# Side chains at the interface of a minibinder and a plant proteinase inhibitor

The target was cysteine proteinase inhibitor 4 from Orobanchaceae.

Target sequence: MAAFKSLSFPLAILTIWVAVYSFQAAASSAAAPAPAPGDFQPIKNLTDPSVVKIAKFAVEAHNKQPKATKLELYRIIEGRVRVADGLTYRLTIITTPKGSNTRQIEIYSASVFQKLEGKVLKLISFKKQL

Starting binder: NKELDALIEELIELLANKDGLTPKEIAAKGMDIYNKLEAVRGRLAAAGEKDPDAAKEADVVQRFIKFTYNRFVAPQ

Predicted complex (target, then binder):
């Protein structure tokens, strides 16, 4: 009986399944069923540390741009991920102004690419939603 | 605003759990959240006639109303 099946409820909700699944599929060979390339799949566990890391990276990368309004991540509302020659995350997030206790929250759409090799992250887009 | 925070939590829970719901159940829960957000916005807009901070908060709530409408109400 394989112990990896007991990776449990946090993973059964399973936004990790795309990152971990790609990881495990590479380790387990071609027997693992994979989502079709180019298809975005919903991220079910938005509180997963790996998803939170992606969202925080997007905000930090935005903040490094010249003239950027400095933001903090407040919440992740929704997310999707696509597996191809890397992972593409599309996240809908709520932000607040950095260093402010005002409730000037805004909703943003962020797209982040993660290379499978080296796990390097790149901000693709960061756009305010109306 | 604790009421807005609670509604945002309801919205996040709906998005996270919708795979276990029928389309009719999703639409009903989305409409419920939408109606509650509209009630909050209305109260804040009324208070905003004398309180600029309440008016600004009403604008914030409107953004969640638009998000909820586009995700759960308009697709019907």
């Amino acid at each position: 009986m394989a112990a990896f099946k007991s990776l449990s409820f946090p993973l059964a909700i399973l936004t990790i399944w795309v990152a971990v699944y790609s990881f495990q599929a590479a380790a387990s060979s071609a027997a693992a069923p994979a989502p079709a390339p180019g298809d975005f799949q919903p991220i079910k566990n938005l509180t997963d540390p790996s998803v939170v890391k992606i969202a925080k990276f997007a905000v930090e990368a935005h903040n490094k741009q010249p003239k950027a309004t400095k933001l903090e991540l407040y919440r992740i509302i929704e997310g999707r991920v696509r597996v191809a020659d890397g992972l593409t995350y599309r996240l809908t997030i709520i932000t607040t102004p950095k260093g402010s206790n005002t409730r000037q929250i805004e909703i943003y759409s962020a797209s982040v690419f993660q290379k499978l090799e080296g796990k390097v992250l790149k901000l693709i887009s960061f756009k305010k939603q109306l | 605003n604790k009421e807005l925070d609670a509604l945002i939590e309801e919205l996040i829970e709906l998005l996270a759990n919708k795979d276990g719901l029928t389309p009719k159940e999703i639409a009903a829960k989305g409409m419920d959240i939408y109606n509650k957000l509209e009630a909050v916005r209305g109260r804040l807009a009324a208070a905003g006639e004398k309180d600029p901070d309440a008016a600004k908060e009403a604008d914030v709530v409107q953004r969640f109303i638009k998000f909820t409408y586009n995700r759960f109400v308009a697709p019907q």

All structures and outcomes here were computed rather than measured, with each edit judged by how a model scored the predicted interface.

## Along helix 1

The first round tested E9R on the starting design. Binder Glu9, in helix 1, formed a salt bridge with target Arg75. Predicted affinity decreased, and the model could not place the variant with confidence. Repulsion between the two arginines was the likely cause.

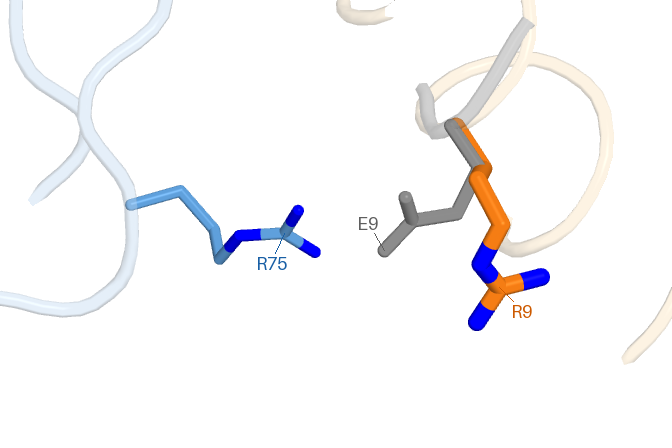
E9R laid onto the earlier design's pose, with the old side chain gray, the new one orange and target Arg75 blue. Throughout, dashed lines are the polar contacts of just the one model drawn; the discussion ignores those that don't recur across predictions.

The edit L15K replaced a helix 1 leucine that rested against target Ile77 and Glu78. The variant was less likely to bind, by the model, and had no reliable pose. Although lysine could in principle pair with Glu78, its charge may have been poorly accommodated beside nonpolar Ile77.

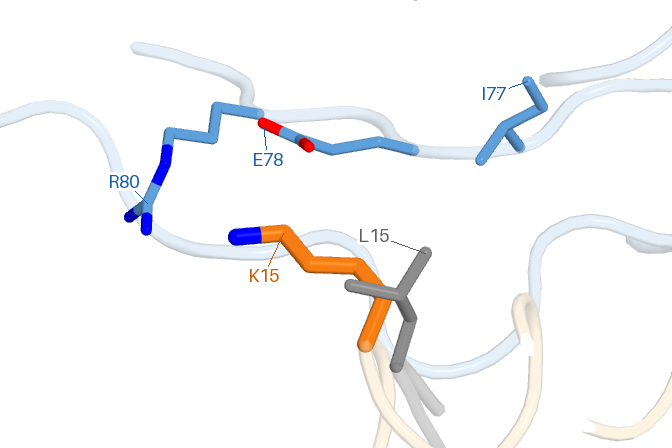
L15K beside target Ile77, Glu78 and Arg80.

N1D altered the binder's first residue, a loop asparagine that only grazed target Arg103. Predicted affinity stayed about level, and the edit was not kept. Asp1 lay against Arg103 and formed a salt bridge, but an ion pair at a presumably mobile, wet chain end may have been worth little.

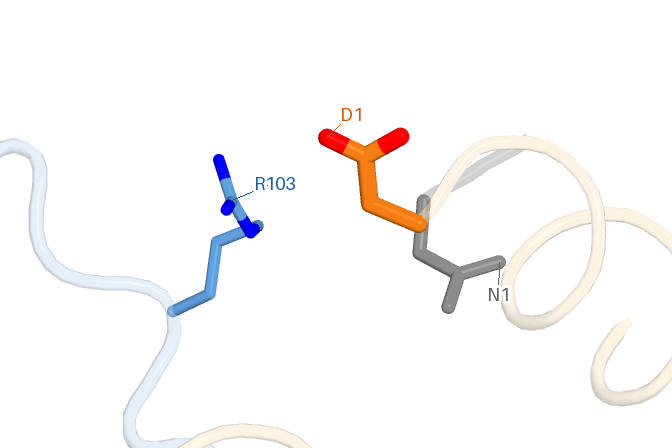
N1D beside target Arg103.

Round 4 combined L11Y and L15N in helix 1. Binder Leu11 had no consistent partner, while Leu15 touched target Ile77 and Glu78. Predicted affinity increased greatly, and this variant became the parent, the design on which further edits were made.

Binder Tyr11 lay against both target residues and hydrogen bonded to Glu78, while Asn15 retained contact with Glu78 only. Target Ile94 also traded binder Phe64 for Ile8. Tyrosine plausibly suited this mixed surface, offering a ring to the isoleucine and a hydroxyl to the glutamate, but neither edit was tested alone.

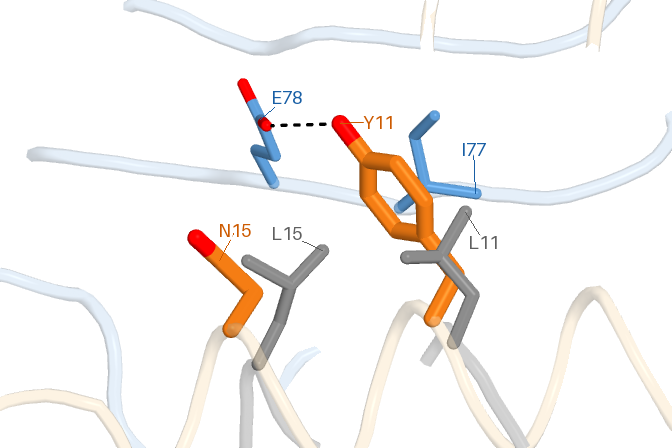
L11Y and L15N with target Ile77 and Glu78.

Next, E9D shortened the binder side chain that paired with target Arg75. The variant was comparable by the score, so the parent stood. Asp9 preserved the salt bridge, suggesting that side-chain length mattered little here.

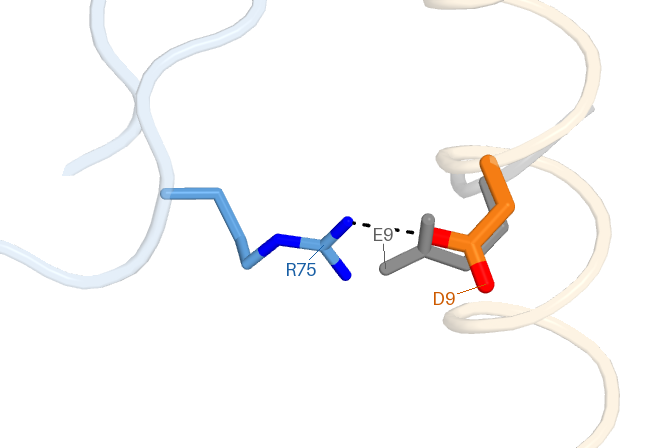
E9D beside target Arg75.

## The nonpolar patch around target Ile77

F67Q changed a helix 3 phenylalanine that nestled against target Thr92, Ile107, Gln129 and Leu130. The edit was predicted to diminish binding sharply. Gln67 only skimmed the target, and binder Tyr11 lost its hold on target Glu78. A flexible, polar amide apparently could not replace the broad nonpolar face of the ring.

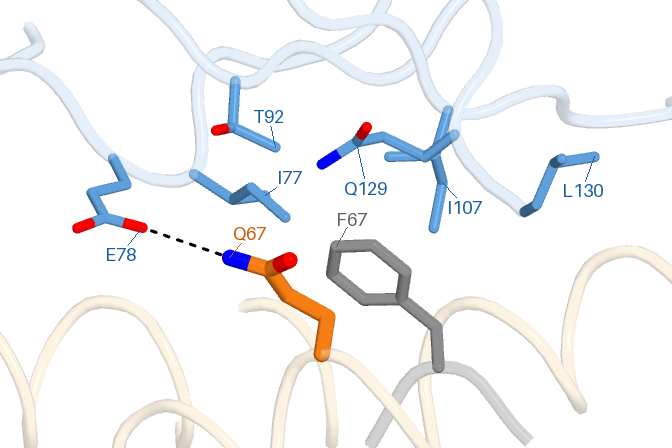
F67Q among target Ile77, Glu78, Thr92, Ile107, Gln129 and Leu130.

In round 7, I12L exchanged a helix 1 isoleucine touching target Ile77 for its isomer. The variant was superior by the score and became the parent. Leu12 reached target Arg75 as well as Ile77, and the pose shifted. Binder Leu4 met target Ile105, binder Ile8 met target Tyr74, and binder Tyr11 moved its hydrogen bond from target Glu78 to the backbone of Ile77. Leucine branches farther from the backbone and favors helices, which may have let helix 1 settle more comfortably.

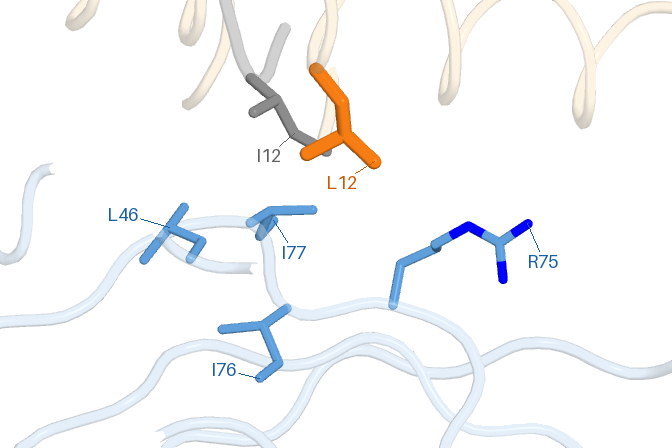
I12L with target Leu46, Arg75, Ile76 and Ile77.

L4Y and L12D were then made together in helix 1, where Leu4 touched target Ile105 and Leu12 touched target Arg75 and Ile77. Predicted affinity decreased steeply, and no dependable pose emerged. Pressing a carboxylate against Ile77 was a plausible cost, though the bulkier tyrosine could also have contributed.

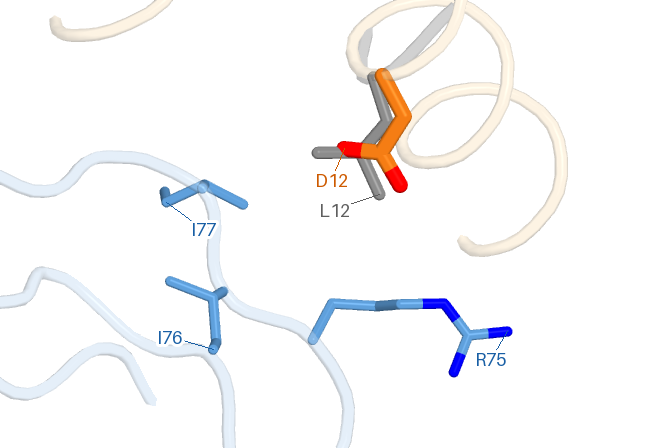
L12D laid onto the earlier design's pose, with target Arg75, Ile76 and Ile77.

F67T replaced the helix 3 ring, which in this parent contacted target Ile77, Glu78 and Thr92. By the model, the variant was far less likely to bind. Thr67 made only glancing contact with Ile77 and Glu78. Like glutamine, threonine probably offered too little nonpolar surface to cover the patch.

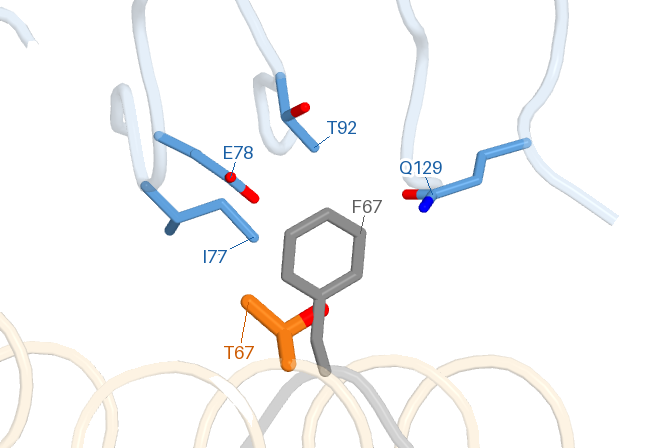
F67T with target Ile77, Glu78, Thr92 and Gln129.

## Helix 3 and the polar rim

R63A truncated a helix 3 arginine that formed a salt bridge with target Glu106, hydrogen bonded to the backbone of Gln129 and leaned on Leu130. The result was far inferior by the score. Ala63 scarcely reached target Ile107 and Leu130. Binder Lys56 took over the bridge to Glu106 but came near the like charge of target Lys128. The loss of a side chain able to make polar bonds was the probable cost.

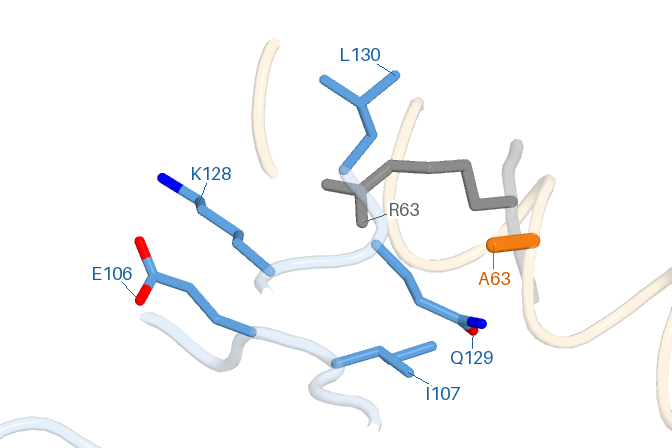
R63A among target Glu106, Ile107, Lys128, Gln129 and Leu130.

Round 11 tested V60G, removing a helix 3 side chain that sat against target Ile105, Glu106 and Ile107. The edit was predicted to boost binding and was carried forward. Gly60 merely brushed Ile105. Binder Tyr11 regained its hydrogen bond to target Glu78 and binder Asn1 met target Arg103, while binder Leu4 and Leu12 left target Ile105 and Arg75, respectively. Glycine usually destabilizes helices, and these contacts did not clearly explain the gain. Less bulk may have let the binder seat differently.

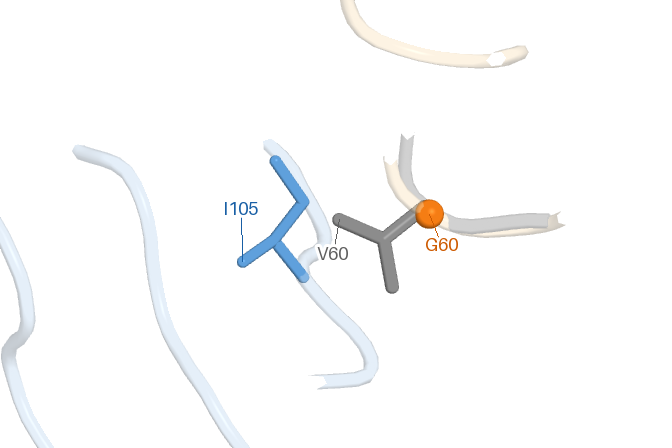
V60G beside target Ile105, with the old binder laid onto the new pose.

E57Q neutralized a helix 3 glutamate lying against target Arg103. Predicted affinity decreased. Gln57 still touched Arg103, but contacts elsewhere lapsed, including that of binder Asp53 with target Thr102. Because the two side chains are similar in shape, the negative charge near the arginine was probably what mattered.

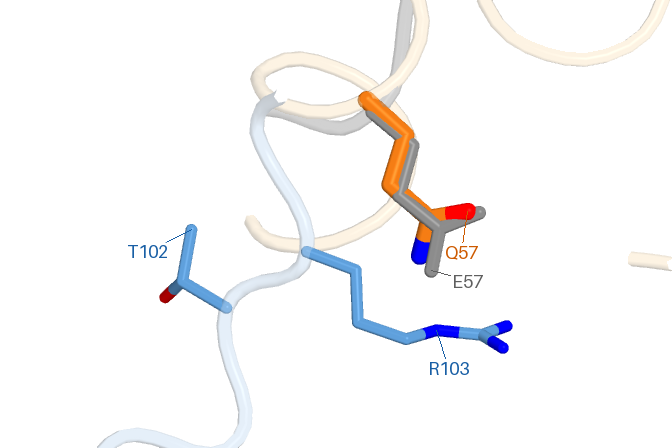
E57Q with target Thr102 and Arg103.

On helix 1, E9W replaced the glutamate paired with target Arg75. The variant was about as likely to bind, by the model, and the parent was retained. Trp9 found no lasting contact with the target. The salt bridge thus seemed dispensable, which pointed to repulsion as the earlier trouble with arginine.

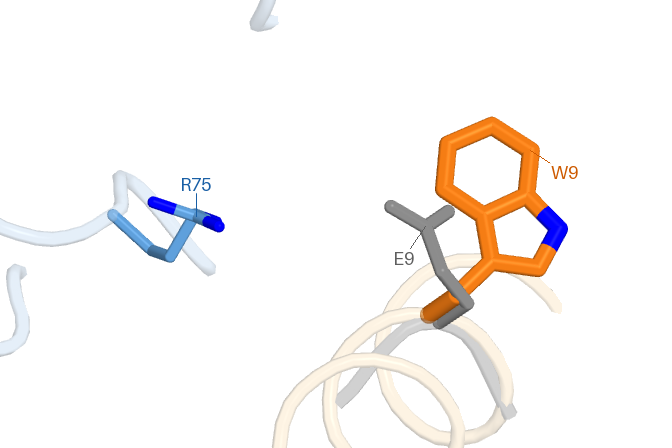
E9W beside target Arg75.

R63N revisited binder Arg63, which now hydrogen bonded to the backbone of target Ile105, touched Glu106 and lay near positively charged Lys128. Predicted affinity was essentially unchanged, and the edit was not adopted. Asn63 kept the backbone bond without the charge conflict. A polar side chain may therefore have sufficed, although alanine had been tested in a different parent.

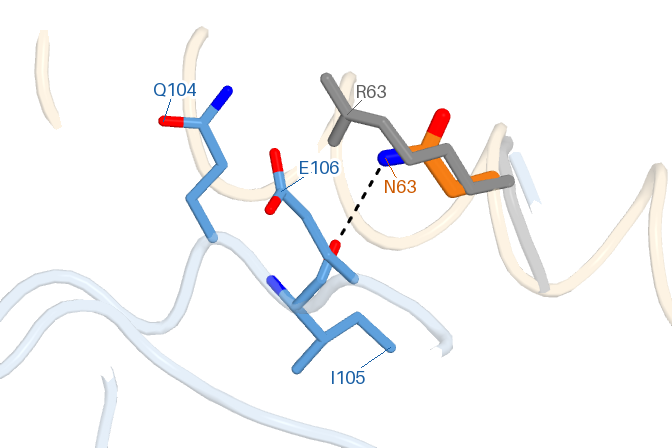
R63N with target Gln104, Ile105 and Glu106.

## Across the two helices

L12P and F67W were paired in round 15. Binder Leu12 touched target Ile77, and binder Phe67 spanned target Ile77, Thr92, Ile107, Gln129 and Leu130. Together the edits were predicted to diminish binding greatly. Pro12 contacted target Leu46 instead, Trp67 no longer reached Gln129 or Leu130, and binder Tyr11 parted from target Glu78. Proline may have distorted helix 1, but its effect could not be separated from that of the larger ring.

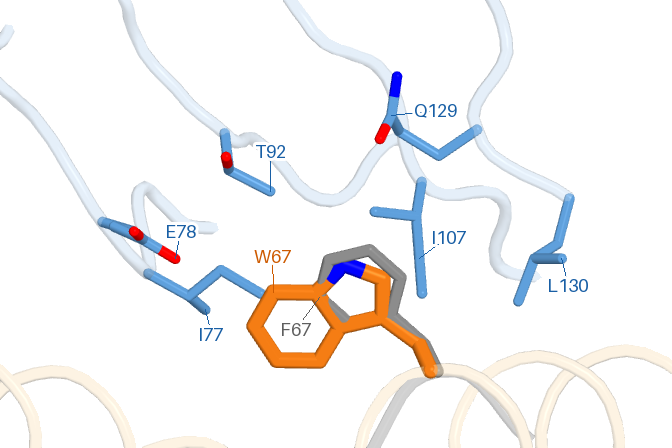
F67W among target Ile77, Glu78, Thr92, Ile107, Gln129 and Leu130.

Y11W and G60W placed a tryptophan on each of these helices. Binder Tyr11 had covered target Ile77 and bonded to Glu78, while binder Gly60 had hardly met target Ile105. The variant was much inferior by the score, and its placement was uncertain. Loss of the tyrosine hydroxyl, crowding at position 60, or both could have been responsible.

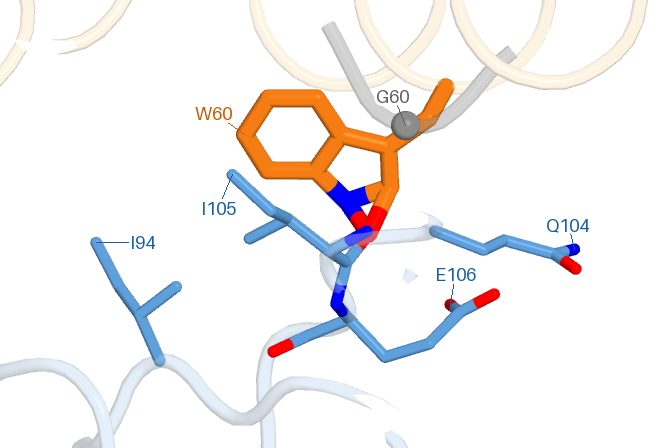
G60W with target Ile94, Gln104, Ile105 and Glu106.

## The interface as a whole

The best design came from round 11 and carried L11Y, I12L, L15N and V60G. Its interface was modelled with confidence, and its predicted affinity was far above that of the start.

Final binder: NKELDALIEEYLELNANKDGLTPKEIAAKGMDIYNKLEAVRGRLAAAGEKDPDAAKEADGVQRFIKFTYNRFVAPQ

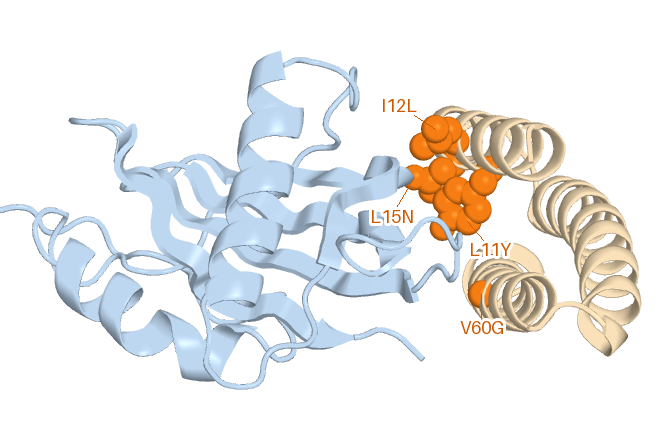
The final complex, with the target pale blue, the binder pale orange and side chains that differ from the start as orange spheres.

The predictions favored nonpolar cover for target Ile77, Thr92, Ile94 and Ile107, supplied by binder Ile8, Leu12, Phe64 and especially Phe67. They also favored binder Tyr11, introduced together with Asn15, which joined binder Arg71 in engaging target Glu78. On helix 3 they preferred glycine to valine at position 60, an acid at 57 facing target Arg103, and a hydrogen-bonding residue such as arginine or asparagine at 63.

The model disfavored lysine at binder position 15, alanine at 63, smaller polar residues at 67 and a positive charge at the otherwise tolerant position 9. On the weaker evidence of paired edits, it also argued against aspartate or proline at 12 and a bulky residue at 60.